Scientist: The target is a barnase inhibitor from Anaerolineales, possibly just one domain of it. The site combines nonpolar side chains, charged neighbors and a strand with backbone groups available for hydrogen bonding. How can a 67-residue minibinder satisfy all three?

The target sequence is: MKEIQIDTTKIHDGPSFHEIFKDAFGFPDYYGANMDAWVDCMSCLSDPLSGMRKITLEPGKSLTIKLLQTADFMKRCPQQFLSLVECSAFVNQRFPEPLLHFLFV

The starting binder is: MNKEERIRRTKRYLVKIFKSLNLKEGENFEKEAKEGLKVLIYYLEPAFPKEEIEKLAEEILKEIKKQ

The predicted pose of the binder on its target:
């Protein structure tokens, strides 16, 4: 099980959400900064040819995303939080076992 | 859609997406989650009365904790 921390205190809108995730995961420079692109990038974490530069998962392994200050994030950015969780479900539906797990802090 | 149906839809939706996260619980998260859920419910259904939002947030939190 691999783990990554996301400090949500710097997320306040769509652009900041995408910037934080791009930087944390090392999304490709051509990242489109939209939720379809987010789903595609997150679905490719175990693909070594994906262009991910920071996080790579072994086949069959999962990722725990530790969201720091989650309750504050839910209150500050309900739309971004809902988009995150909906799109995480879309990612997980692509796999026989869930790829993404969350720890709310 | 009538009020009862909107309540059931909102409850089903939020329970479904929170359970899909495969959450690991921290000791103090439960208190903070209720306040966050109230904000999410208001965002989704701004016409709901405050008492309904409170009741629904508690119901959702209980369902999320069921295995």
């Amino acid at each position: 099980m691999k783990e990554i921390q996301i400090d949500t205190t710097k997320i306040h809108d769509g652009p900041s959400f995408h910037e934080i995730f791009k930087d944390a995961f090392g999304f490709p420079d051509y990242y489109g900064a939209n939720m379809d692109a987010w789903v595609d990038c997150m679905s490719c974490l175990s693909d070594p040819l994906s262009g991910m530069r920071k996080i790579t998962l072994e086949p069959g392994k999962s990722l725990t995303i530790k969201l720091l200050q989650t309750a504050d994030f839910m209150k500050r950015c309900p739309q971004q939080f809902l988009s995150l969780v909906e799109c995480s479900a879309f990612v997980n539906q692509r796999f026989p076992e869930p790829l993404l797990h969350f720890l709310f802090v | 859609m009538n009020k009862e149906e909107r309540i059931r839809r909102t409850k089903r939706y939020l329970v479904k997406i929170f359970k899909s996260l495969n959450l690991k619980e921290g000791e103090n998260f439960e208190k903070e989650a209720k306040e966050g859920l109230k904000v999410l419910i208001y965002y989704l259904e701004p016409a709901f009365p405050k008492e309904e939002i409170e009741k629904l947030a508690e119901e959702i939190l209980k369902e999320i904790k069921k295995q």

Colleague: It starts with two helices and their connecting loop against the site. All structures and binding effects here are computed predictions, not measurements. Each candidate is compared with the template, the best design so far.

Scientist: Does K24S improve predicted recognition of the target?

Colleague: No, it worsens. This binder loop position keeps its backbone hydrogen bond to target Phe102, but serine trades lysine's hydrogen bond with target Thr64 for contact with Leu103. Binder Phe18 and Phe29 also lose target Phe104, which may contribute.

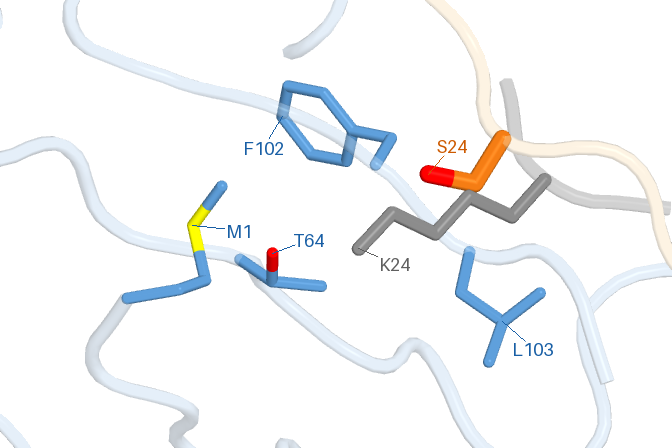
K24S beside target Thr64, Phe102 and Leu103, with the old side chain gray, the new one orange and target residues blue. In every panel, a dashed line is a polar contact in that particular model; the text follows the consensus of the predictions, so the two can differ.

Scientist: True or false: F29L strengthens predicted binding.

Colleague: False; it gets weaker. Phe29, in the binder's second helix, rests against target Thr70 and Phe104. Leucine makes no lasting contact, and binder Phe18 loses target Phe81 and Phe104.

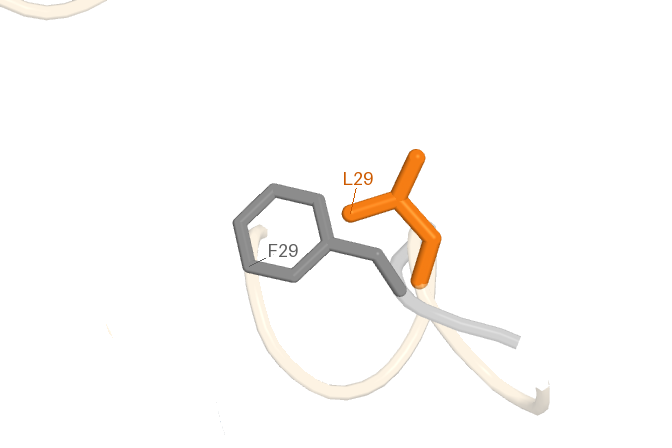
F29L, with the old binder overlaid on the new pose and no target residue close enough to draw.

Scientist: Does G36N compromise binding relative to the template?

Colleague: Yes, in the prediction. Gly36, in the binder's second helix, only grazes target Met74 and Lys75. Asparagine presses against Met74 while binder Val39 loses target Pro78, suggesting little room for a side chain.

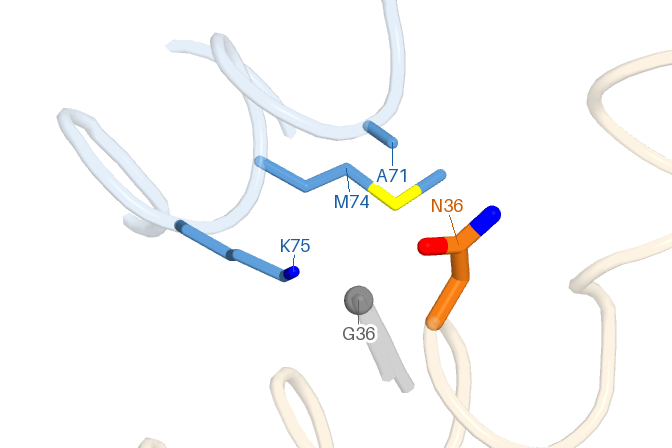
G36N with target Ala71, Met74 and Lys75.

Scientist: Suppose we introduce L23N. Is binding predicted to drop?

Colleague: Yes, sharply, with no reliable binding pose. The binder's loop residue Leu23 lies against target Phe104, and a polar amide is probably a poor partner for that ring.

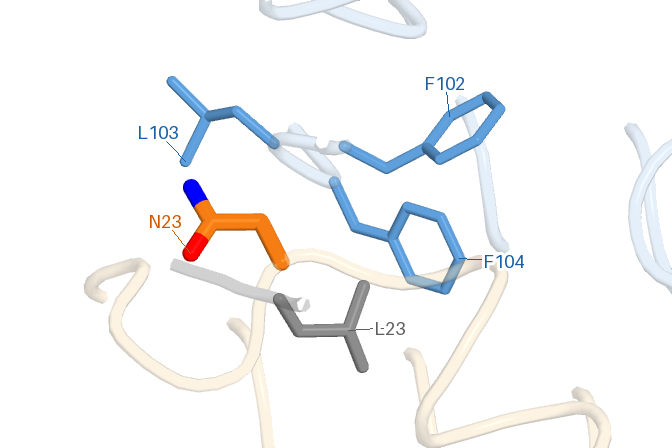
L23N overlaid on the template's pose, near target Phe102, Leu103 and Phe104.

Scientist: Does E32H confer better recognition?

Colleague: No; predicted recognition is about the same. In the binder's second helix, Glu32 touches target Ala71. Histidine instead meets target Phe104 and Val105, hydrogen bonding to the Phe104 backbone. Binder Phe18 loses its aromatic partners, perhaps cancelling the gain.

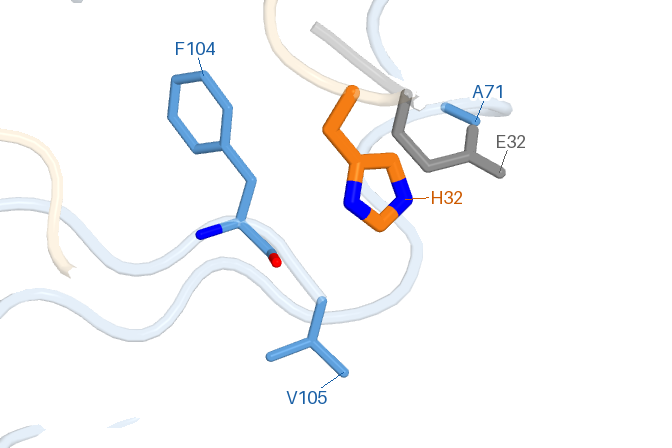
E32H with target Ala71, Phe104 and Val105, the old binder overlaid on the new pose.

Scientist: True or false: K24I strengthens binding.

Colleague: False; predicted binding is essentially unchanged. Like serine, isoleucine keeps the backbone bond to target Phe102, loses Thr64 and touches Leu103. So the Thr64 bond seems dispensable, and a larger nonpolar group may compensate better than serine does.

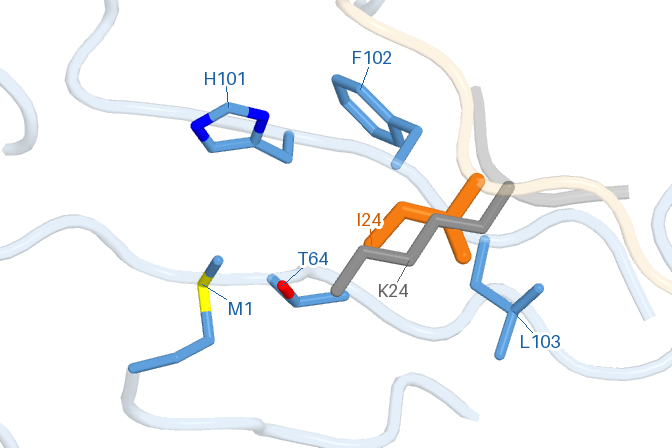
K24I with target Thr64, His101, Phe102 and Leu103.

Scientist: Does L23D compromise binding?

Colleague: Yes, severely in the prediction, and no dependable pose emerges. Replacing leucine's contact with target Phe104 would probably mean stripping water from a carboxylate with little in return.

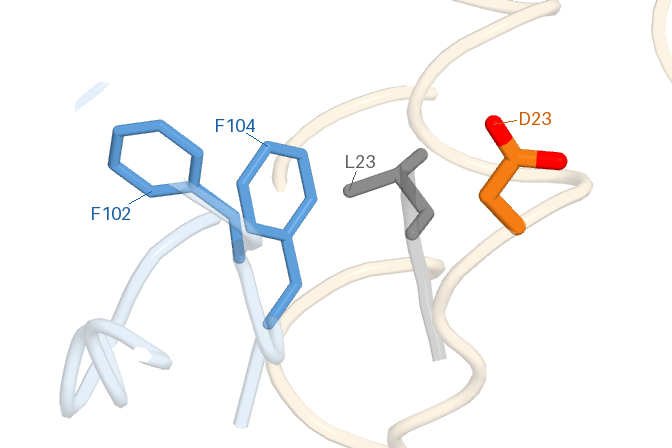
L23D overlaid on the template's pose, near target Phe102 and Phe104.

Scientist: With F29K, is binding predicted to drop?

Colleague: No, it stays roughly level. Lysine gives up the ring's contacts with target Thr70 and Phe104, much as leucine does, and the contacts don't clearly explain their different outcomes. Lysine may simply tolerate exposure to water better.

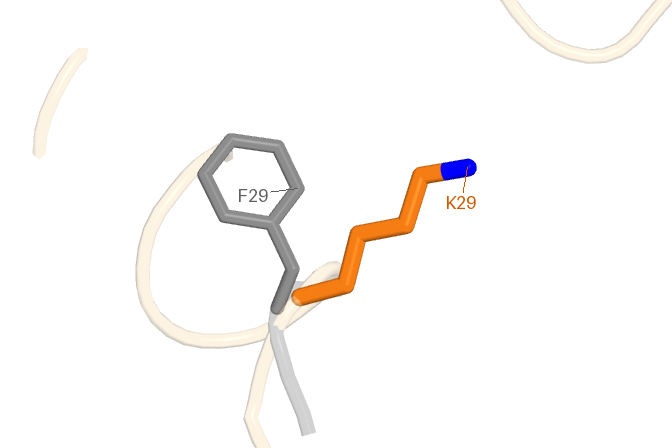
F29K, with the old binder overlaid on the new pose and no target residue within drawing range.

Scientist: Does L40H improve recognition?

Colleague: No, it is predicted to worsen. Leu40, in the binder's second helix, sits against target Pro78, Phe81 and Leu82. Histidine exchanges Pro78 for Val85, and the binder shifts. A polar ring likely suits this oily patch less well.

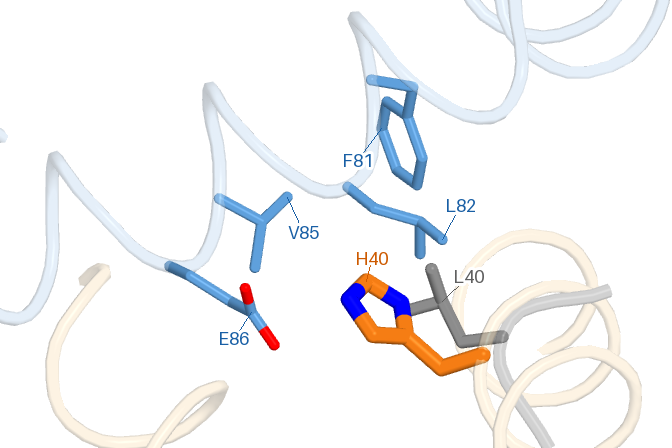
L40H with target Phe81, Leu82, Val85 and Glu86, the old binder overlaid on the new pose.

Scientist: True or false: L21K strengthens binding.

Colleague: False; predicted binding is much weaker, with no trustworthy pose. Leu21, in the binder's first helix, nestles among target Val85, Ser88 and Phe102. Lysine would presumably bury a charge there with nothing to balance it.

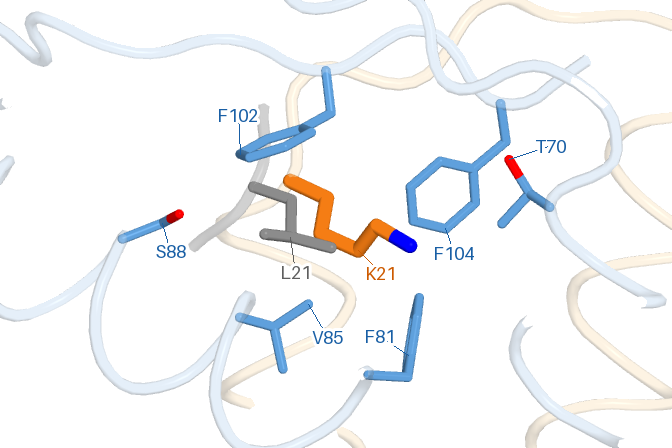
L21K overlaid on the template's pose, near target Val85, Ser88, Phe102 and Phe104.

Scientist: Does F29Q compromise binding?

Colleague: No, it's a predicted improvement and becomes the template. Glutamine gives up target Thr70 but keeps Phe104, adds Leu103 and hydrogen bonds to the Phe104 backbone. Neither leucine nor lysine makes that bond, so an amide meeting the strand may be the advantage.

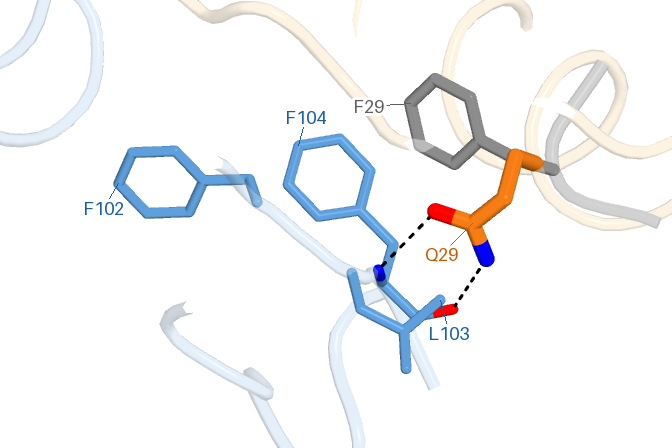
F29Q with target Phe102, Leu103 and Phe104, the old binder overlaid on the new pose.

Scientist: Now add L23V. Is binding predicted to drop?

Colleague: No, it rises, and the mutation joins F29Q in the template. Leu23 touches target Phe102 and Phe104 at this stage. Valine keeps only Phe104, but binder Asn22 gains a backbone bond to target Phe102. Valine stays nonpolar and favors extended backbones, which may help the loop pair with the strand.

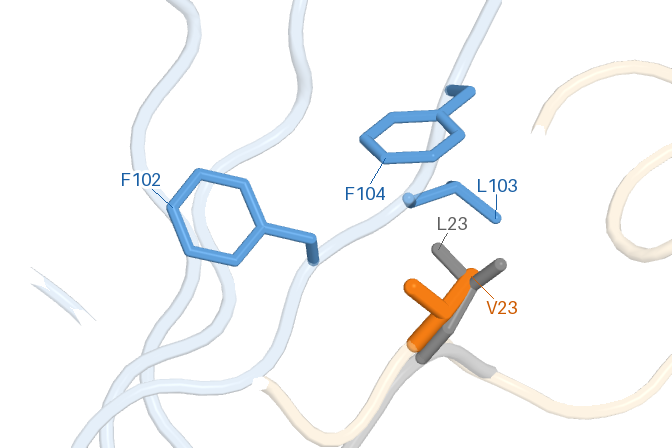
L23V with target Phe102, Leu103 and Phe104.

Scientist: Does V39R confer better recognition?

Colleague: Yes, predicted recognition improves, so the template takes this mutation too. In the binder's second helix, valine contacts target Met74 and Pro78, whereas arginine lies along Lys75. Both are positive, so charge attraction between them can't explain it. The binder shifts and its Phe18 gains target Phe81, Val85 and Phe104, a plausible source of the benefit.

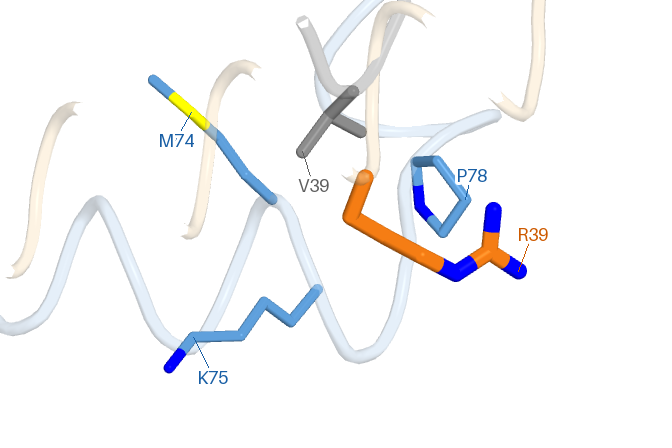
V39R with target Met74, Lys75 and Pro78.

Scientist: True or false: L21I strengthens binding.

Colleague: False; predicted binding is far weaker. Isoleucine retains leucine's contacts with target Val85, Ser88, Ala89 and Phe102, so those don't explain it. Its branching near the backbone may disturb the fit: binder Phe18 loses target Val85, and binder Glu32 loses the salt bridge it now makes with target Lys75.

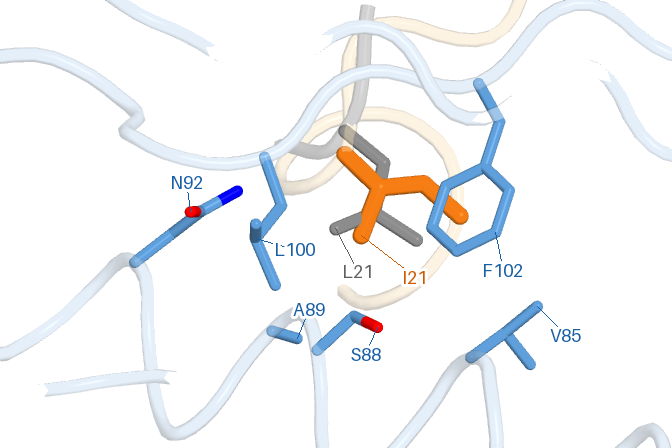
L21I with target Val85, Ser88, Ala89 and Phe102.

Scientist: Does S20N compromise binding?

Colleague: Yes, heavily in the prediction, leaving no credible pose. Ser20, in the binder's first helix, hydrogen bonds to target Asn92 through a backbone group. Asparagine could in principle keep that bond, so the cause is unclear, though crowding is possible.

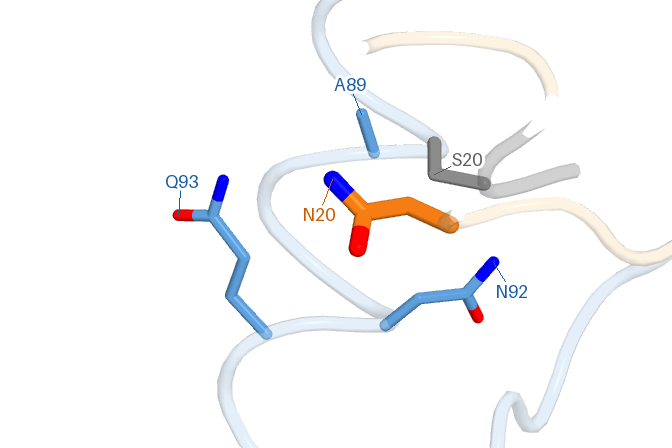
S20N near target Ala89, Asn92 and Gln93.

Scientist: Suppose we introduce E32Q. Is binding predicted to drop?

Colleague: Yes, steeply. Neutral glutamine loses the salt bridge to target Lys75 and merely brushes Ala71. The charge seems to matter in this template; histidine was tolerated in the starting design, which lacks that bridge.

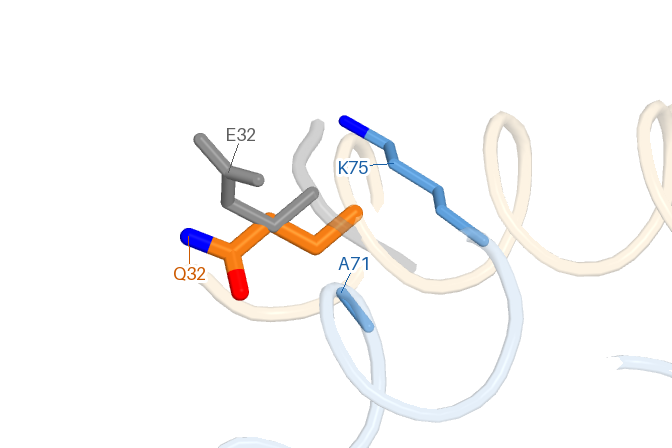
E32Q with target Ala71 and Lys75.

Scientist: Does G36I improve recognition?

Colleague: No, predicted recognition is much worse. Where glycine hardly meets the target, isoleucine reaches its Thr70, Met74, Phe81 and Phe104, but binder Phe18 loses target Phe81 and Val85. As with asparagine, added bulk appears to displace existing packing.

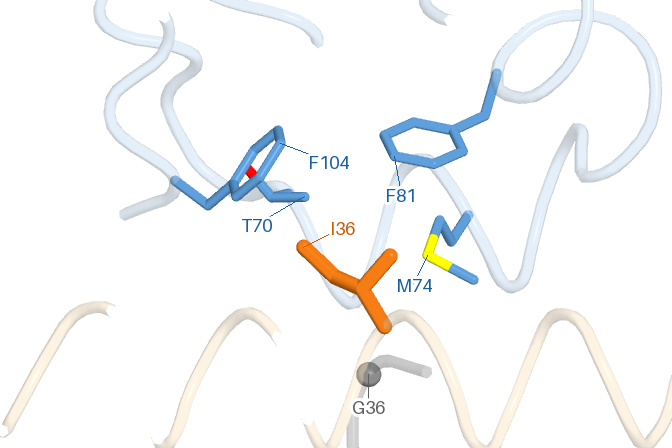
G36I with target Thr70, Met74, Phe81 and Phe104, the old binder overlaid on the new pose.

Scientist: True or false: L37P strengthens binding.

Colleague: False; predicted binding weakens. Leu37, in the binder's second helix, touches target Met74. Proline loses that contact, and the salt bridge to target Lys75 also goes. Lacking a backbone NH, proline may distort the helix.

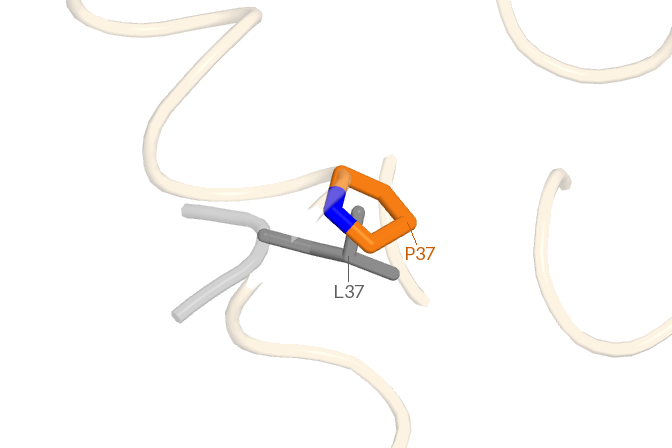
L37P, with the old binder overlaid on the new pose and no target residue near enough to show.

Scientist: Which design comes out best?

Colleague: The one carrying L23V/F29Q/V39R. It is predicted to bind far better than the start, with a confidently modelled interface.

Its sequence is: MNKEERIRRTKRYLVKIFKSLNVKEGENQEKEAKEGLKRLIYYLEPAFPKEEIEKLAEEILKEIKKQ

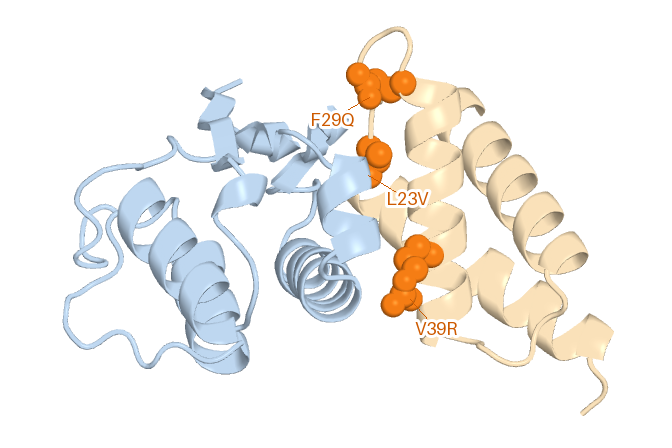
The final complex, with the target pale blue, the binder pale orange and the mutated side chains as orange spheres.

Scientist: So what does this target want from a binder?

Colleague: The predictions favor nonpolar coverage of the target's Pro78, Phe81, Leu82, Val85, Phe102 and Phe104. The binder supplies it through Phe18, Leu21, Val23 and Leu40, supported by Ile17, Tyr43 and Leu44. Shape matters too: leucine is preferred over isoleucine at 21, and valine over leucine at 23.

They also favor a loop that pairs with the target's strand, here through backbone bonds from binder Leu21, Lys24 and Gly26 to target Phe102 and Phe104. Around that, binder Glu32 offers a negative charge to target Lys75, and binder Tyr13 and Asn22 hydrogen bond to target Glu86 and His101. Arginine is favored at binder position 39 and glutamine at 29, although Gln29 has no steady target contact in the final model.

On the binder, the predictions argue against the polar or charged replacements tried at 21, 23 and 40, enlarging Ser20 or Gly36, shrinking Lys24 to serine, leucine at 29, proline at 37, and neutralizing Glu32 once its salt bridge has formed.